# Reading a nanobody interface on an archaeal peroxiredoxin

The target is a thioredoxin-dependent peroxiredoxin from Archaea, an enzyme that reduces peroxides. Its binding site consists mainly of strands and neighbouring loops.

Target: MGELVDGSVFKNGWTIIFFYPKASSPGCTIQACEFRDLSEDLSNVGAQIFGVSSDKKHHQLRFKEERGLDFSLLSDSKNELQKALGMKKSLGLLPGRVTFIVDSNGIIKDVFNSQLRFKQHAKRALNKLKQQ

Starting nanobody: QVQLQESGGGLVQPGGSLRLSCAASGSVSGIKESGWYRQAPGKQRELVAAIDSNGGTVYADSVKGRFTISRDNAKNTVYLQMNSLKPEDTAVYYCTALVEGSVNPYWGQGTQVTVSS

This is the structural model for those sequences.
């Protein structure tokens, strides 16, 4: 979490930050599993992946273990990262499903906000980065 | 800019029906998903239903089987048909639109739905 807030993680290449409303829910499972299924392809184009929600850390760890997720899940229970990225606190489940692509200079290069298109978060990120 | 205007709210008895409308104007070609949220006094806004440009839908569990979201692309209007209304459906209902590339949705001003026993 701290490396995302202070931006030190960005100097390692591309960073994908995907927000999801609730760990282990059906839509969030589909979304996270698509990121897992594409994670080698995303790594090959120089991207690291972080999943973020307001769930407590132990729910995040259980979600990661149950679904074999090979990337970090971060708890943003105080909404610090949400605020830094311009996501408004008063929104319920929408737009809590937003994916950001951030370059090595910390510049947001893509924002994909979709409550319904669970798999497109990962697919769009891969497609966008292949065009680099 | 997108402007959203809700209509169709009102007072209804339990078991009754209402149809909400949300007309979109302005730069509407960028809208990829539309939806309805509601907020009861003292509670956070919650998703009720959403629809994407391909006709895919999602519903809150509390309204499944009772509410139907639909879209008329020619009119840039999204509807929420609310059947079998219950007192717990009482809330201000807000229309939303998600525009490609935006972090936050656009919001309407809201329309009051009151289901009184």
């Amino acid at each position: 979490m701290g490396e995302l807030v202070d931006g030190s993680v960005f100097k390692n290449g591309w960073t994908i930050i995907f927000f999801y409303p609730k760990a282990s829910s059906p839509g969030c499972t589909i979304q996270a599993c698509e990121f897992r299924d594409l994670s080698e392809d995303l790594s090959n184009v120089g991207a690291q992946i972080f999943g973020v929600s307001s769930d407590k850390k132990h729910h995040q760890l259980r979600f990661k273990e149950e679904r074999g997720l090979d990337f970090s899940l971060l708890s943003d229970s105080k909404n610090e990262l949400q605020k830094a990225l311009g996501m408004k606190k008063s929104l319920g489940l929408l737009p809590g499903r937003v994916t950001f692509i951030v370059d090595s200079n910390g510049i947001i290069k893509d924002v994909f906000n979709s409550q319904l298109r669970f798999k497109q978060h990962a697919k769009r990120a891969l497609n966008k980065l292949k065009q680099q | 800019q997108v402007q959203l205007q809700e209509s169709g709210g009102g007072l209804v008895q339990p078991g009754g029906s209402l149809r909400l409308s949300c007309a979109a104007s302005g730069s509407v070609s960028g809208i990829k998903e539309s939806g309805w949220y509601r907020q009861a006094p003292g509670k956070q806004r919650e998703l009720v239903a959403a629809i994407d440009s391909n006709g895919g839908t999602v519903y809150a569990d509390s309204v499944k089987g009772r509410f139907t979201i639909s879209r008329d692309n020619a009119k840039n209007t999204v509807y929420l048909q609310m059947n079998s209304l219950k007192p717990e459906d009482t809330a201000v209902y807000y229309c939303t639109a998600l525009v490609e590339g935006s972090v936050n949705p656009y919001w309407g001003q809201g329309t009051q739905v009151t289901v009184s026993s």

Every structure and binding effect here is predicted, and none is measured. Numbering runs sequentially along each chain, without an antibody scheme.

At the start, the binder's CDR1 hydrogen-bonds to target S114 and Q115, CDR2 meets target L116 and R117, and CDR3 lies around target N113. Each candidate is made from the parent, the best design so far, and compared with it.

## The CDR2 and CDR3 loops

Which is predicted to bind more strongly, A50Y+D52W+G101N+P105G or the parent?

Result: The parent, by far. Its A50 rests on target L116, and its D52 forms a salt bridge with target R117. Aromatic rings remove that charge and may crowd the patch, though the candidate has no reliable pose to show it.

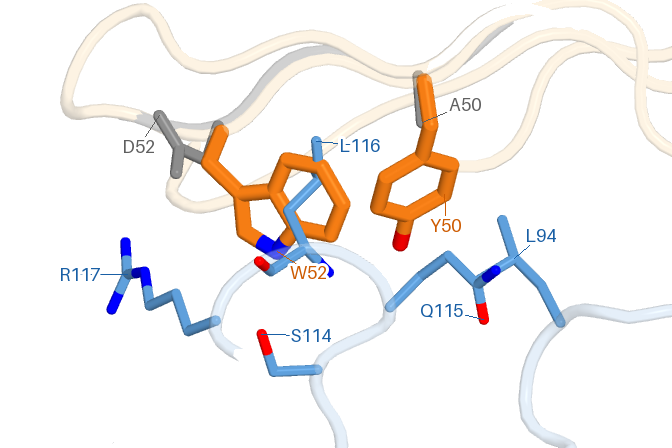
D52W and A50Y on the parent's pose near target L116 and R117, with old side chains gray, new ones orange and target residues blue. In every panel, a dashed line is a polar contact in that particular model; the text goes by what most predictions agree on, which may be fewer bonds.

Is the predicted binding of E100P+G101A+V103P stronger or weaker?

Result: Much weaker. In the parent, E100 pairs with target R124, and V103 sits against target M87, F100 and V111. Prolines may constrain this version of CDR3 unfavorably, but without a dependable pose the cause stays open.

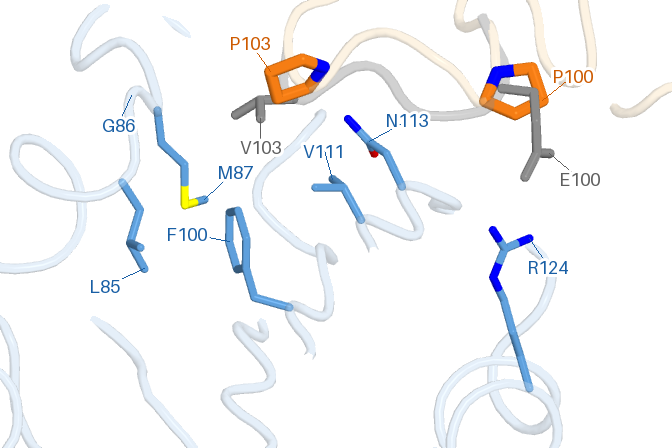
V103P and E100P on the parent's pose, with target M87, F100, V111 and R124.

Would S53E+V103W disrupt binding?

Result: Yes, predicted binding suffers severely, and no clear pose emerges. The parent's S53 hydrogen-bonds to target R117, while its V103 occupies a hydrophobic patch where tryptophan may be too large.

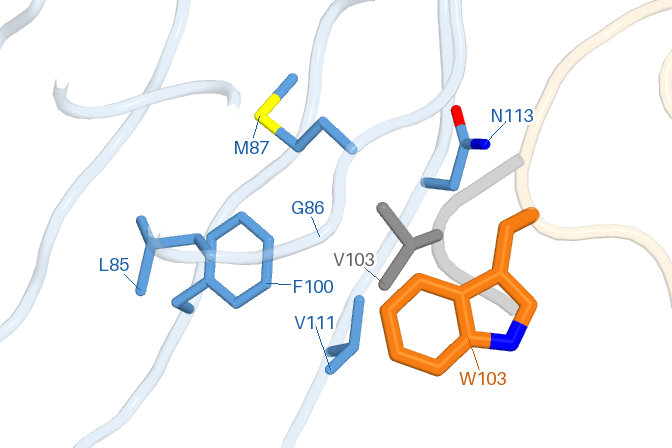
V103W beside target M87, F100 and V111.

How does predicted binding shift, if at all, with I51L+L98N+V103L+P105F?

Result: Sharply downward, leaving the pose uncertain. The parent's L98 and V103 both contact target N113. Changing their polarity or shape could upset that fit, but no mutation is isolated.

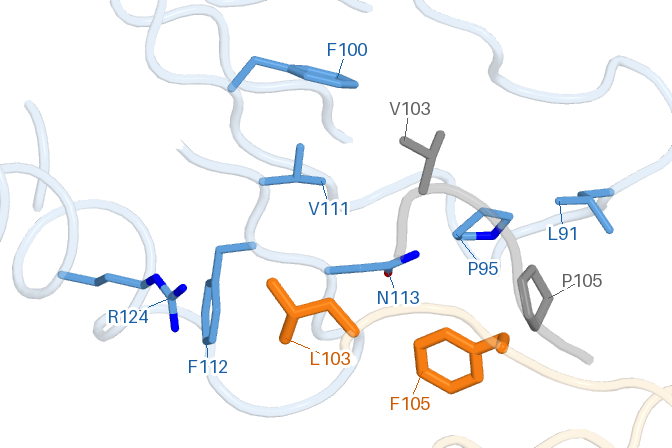
V103L and P105F on the parent's pose, near target L91, F100 and N113.

Rank A50V+D52E+S53K+P105I against the parent: which should bind better?

Result: The parent is predicted to be far stronger, and the candidate cannot be placed reliably. Binder E52 keeps its charge but reaches farther, and K53 brings a positive charge near target R117. Either might disturb the salt bridge.

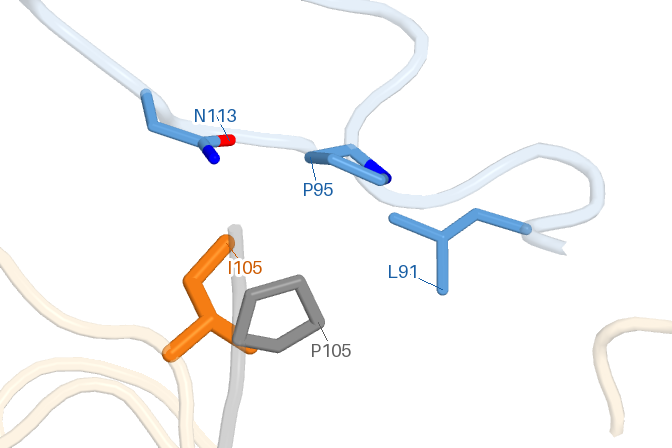
P105I on the parent's pose, with target L91, P95 and N113.

Which word fits V58I+L98M+S102E, stronger or weaker?

Result: Stronger, in the prediction, so it becomes the parent. Binder I58 still rests on target L116, M98 reaches target Q115 as well as N113, and E102, like the serine, only grazes target V111 and N113. The broader packing may help, though the credit cannot be divided.

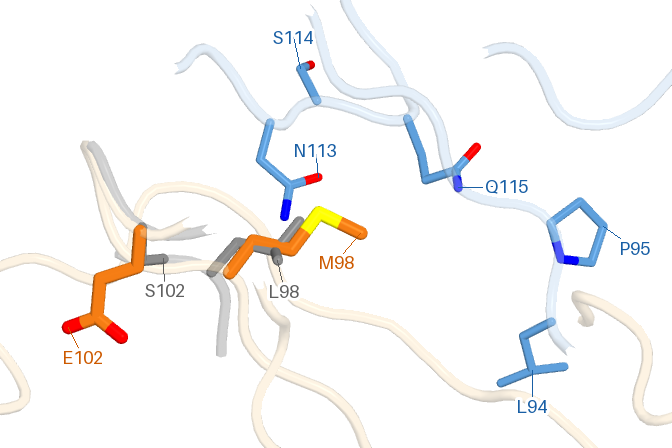
L98M and S102E with target N113, S114 and Q115.

Would D52S+S53K disrupt binding?

Result: Yes, modelled binding weakens. Binder D52 lies against target L116 and pairs with R117, whereas S52 merely brushes L116. Neither residue at binder position 53 makes a lasting contact here, so the lost salt bridge is the likelier cause.

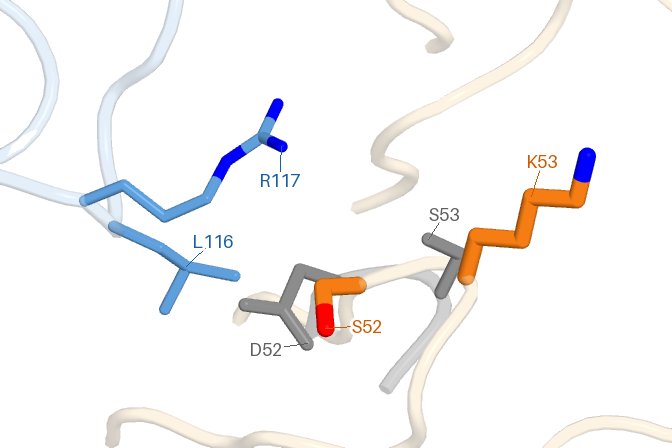
D52S and S53K beside target L116 and R117.

Which way, if any, does I58L+V103P move predicted binding?

Result: Upward, and both mutations carry forward. Binder L58 stays on target L116. Binder P103 gives up target M87 but keeps F100, V111 and the backbone hydrogen bond to N113. The contacts do not explain the gain, though proline may steady the loop.

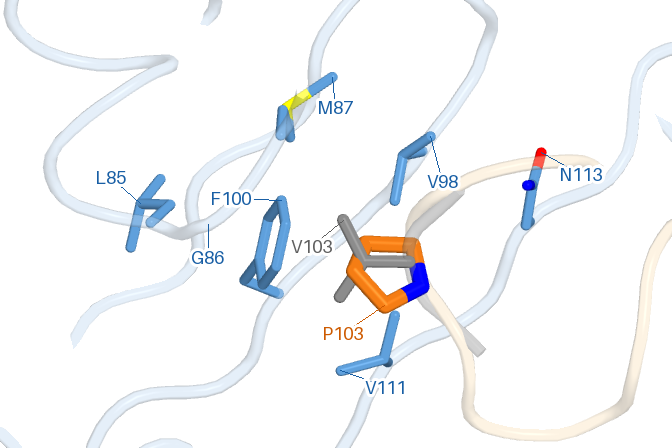
V103P among target M87, F100, V111 and N113.

## Polar contacts and their neighbours

Which should bind more strongly, E33D+A50S+N54H+N104D or the parent?

Result: The prediction heavily favors the parent and gives the candidate no settled pose. Binder E33 hydrogen-bonds to target S114 and the Q115 backbone, and binder N104 to the backbone of target G86 and K88. Aspartate may be too short at 33, and at 104 it lacks the amide's hydrogen-bond donor.

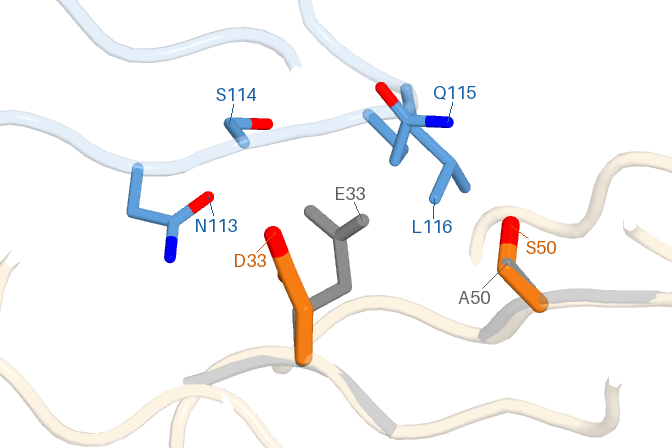
E33D and A50S on the parent's pose, with target S114, Q115 and L116.

Is E100P+G101A predicted to be stronger or weaker?

Result: Neither; it is about equal, and the parent stays. Binder P100 exchanges the salt bridge to target R124 for packing against F112 and a backbone-to-backbone hydrogen bond with N113. Binder A101, like glycine, skims target V111. Elsewhere, binder Y37 gains target L93 while E33 loses its packing against target Q115. The trades appear to cancel.

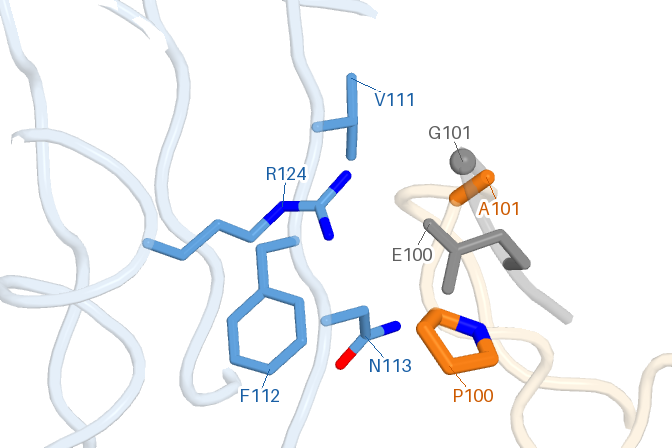
E100P and G101A with target V111, F112, N113 and R124.

Would I51F+D52A+N104G disrupt binding?

Result: Yes, predicted binding drops steeply, with no trustworthy pose. The binder loses both the carboxylate facing target R117 and the amide facing target G86 and K88, which plausibly loosens CDR2 and CDR3 together.

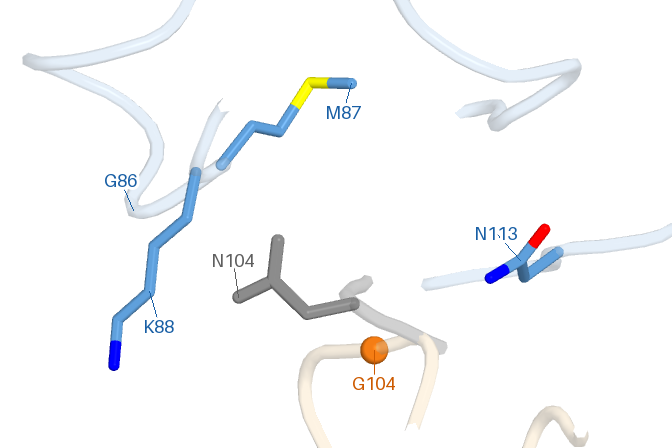
N104G on the parent's pose, beside target G86, M87 and K88.

How does expected binding respond to E33L+D52V+G101F+N104D?

Result: It falls a long way, and the pose is unresolved. Hydrocarbon side chains at binder 33 and 52 cannot reproduce the polar bonds to target S114 and R117, a likely part of the loss.

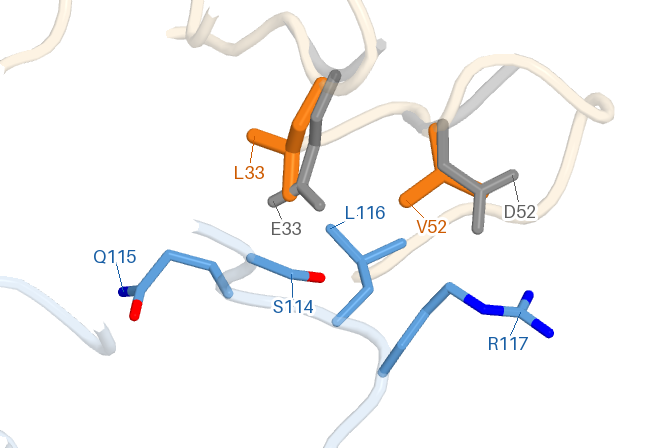
E33L and D52V on the parent's pose, with target S114 through R117.

Between I51T+G101P and the parent, which is predicted to bind better?

Result: The parent, by a wide margin. Its I51 and G101 only graze target L116 and V111 respectively, so contacts explain little. The candidate has no convincing pose, perhaps because its loops change shape.

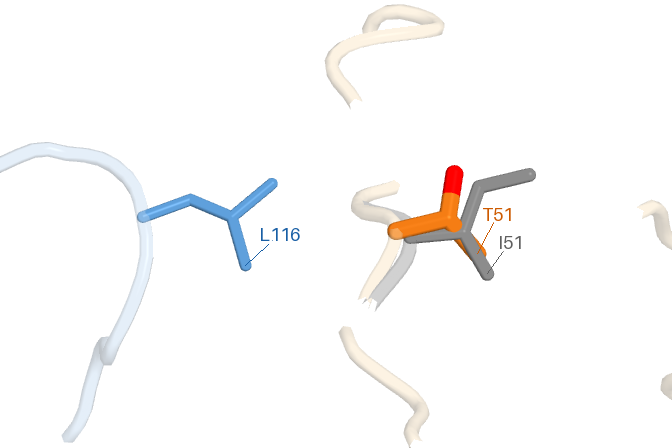
I51T on the parent's pose, near target L116.

Stronger or weaker: what do you expect of E33S+T57G+L58K?

Result: Far weaker, as modelled, with no firm placement. Serine probably cannot span binder E33's distance to target S114, and lysine puts a charge where binder L58 meets the hydrophobic target L116.

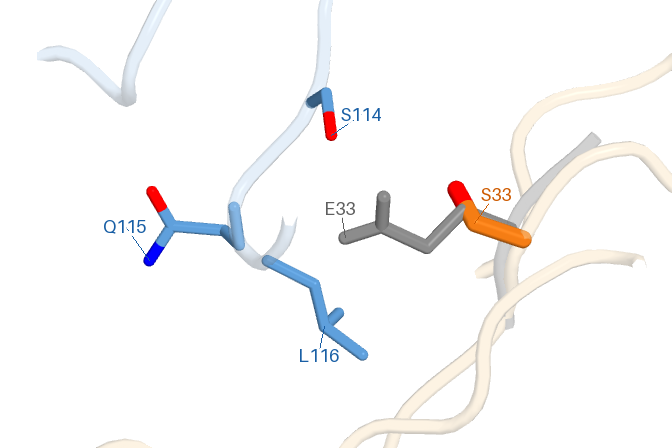
E33S on the parent's pose, with target S114, Q115 and L116.

## Around target N113 and L116

Would S34M+M98L+E100P+G101A disrupt binding?

Result: No, it enhances predicted binding and becomes the parent. Binder L98 keeps target N113 and trades Q115 for S114, while binder P100 again swaps target R124 for F112 and N113. In the framework, Y37 meets target L93 and Q44 meets target G92, although binder E33 and D52 lose packing against target Q115 and L116 respectively.

Since E100P+G101A alone is neutral, S34M, M98L or both seem to tip the balance. Binder M34 has no stable target contact, so any effect of it is presumably indirect.

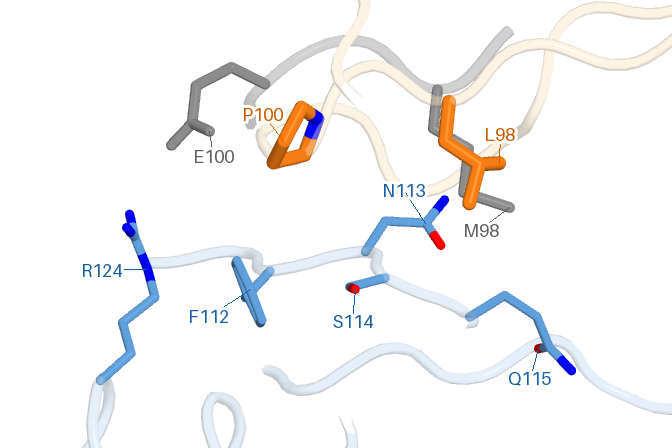
M98L and E100P with target F112, N113, S114 and R124.

Does predicted binding shift with E102Q+P103Y, and which way?

Result: It shifts far downward. Both binder positions keep their backbone hydrogen bonds to target N113, but Y103 lies against target L94 and F100, leaving V111. The binder moves, and its Y37, Q44 and R45 lose their hold on target G92 and L93. The large ring may be levering the framework away.

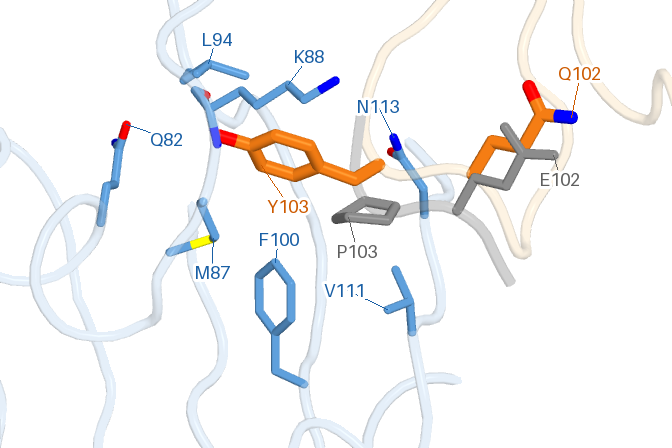
P103Y and E102Q with target L94, F100, V111 and N113.

Rank S53W+T57I+L58D+A101S against the parent: which should bind more strongly?

Result: The parent is predicted to be much stronger, and the candidate's pose is indeterminate. Binder D58 would put a charge against target L116 in place of leucine, a plausible cost, though the other mutations may contribute.

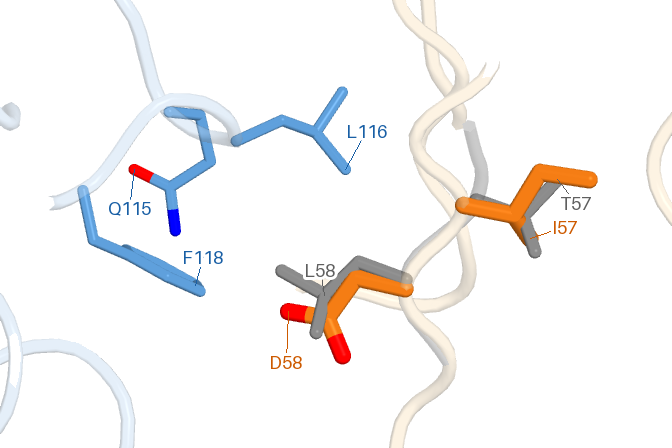
L58D and T57I on the parent's pose, near target Q115, L116 and F118.

## The whole interface

The best design is S34M+V58L+E100P+G101A+S102E+V103P, predicted to bind far better than the start.

Its sequence: QVQLQESGGGLVQPGGSLRLSCAASGSVSGIKEMGWYRQAPGKQRELVAAIDSNGGTLYADSVKGRFTISRDNAKNTVYLQMNSLKPEDTAVYYCTALVPAEPNPYWGQGTQVTVSS

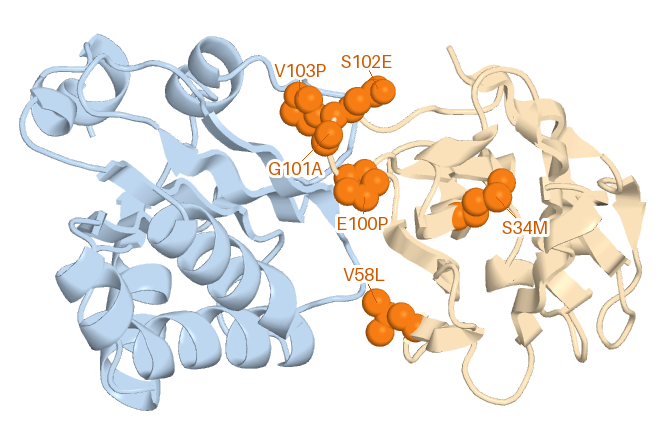
The final complex, with the target pale blue, the binder pale orange and side chains that differ from the start as orange spheres.

This design contains E100P+G101A+V103P, which fares very badly in the starting nanobody. Only S34M, V58L and S102E separate the two, so a mutation's predicted value depends on its surroundings.

What does this target want? The predictions favor keeping the binder's polar anchors: glutamate at 33 for target S114 and the adjacent backbone, aspartate at 52 for target R117, and asparagine at 104 for the backbone of target G86 and K88. The salt bridge to target R124 appears replaceable.

They also favor a small A50 and an aliphatic L58 around target L116, and a CDR3 whose L98, P100 and P103 fit along target V111 to S114, with backbone hydrogen bonds to N113. Framework Y37 and W107 cover target L93, while framework Q44 and R45 engage target G92.

Mostly on the evidence of combined mutations, the predictions disfavor replacing the polar anchors, placing a charge at binder 58, or putting a bulky side chain at binder 103.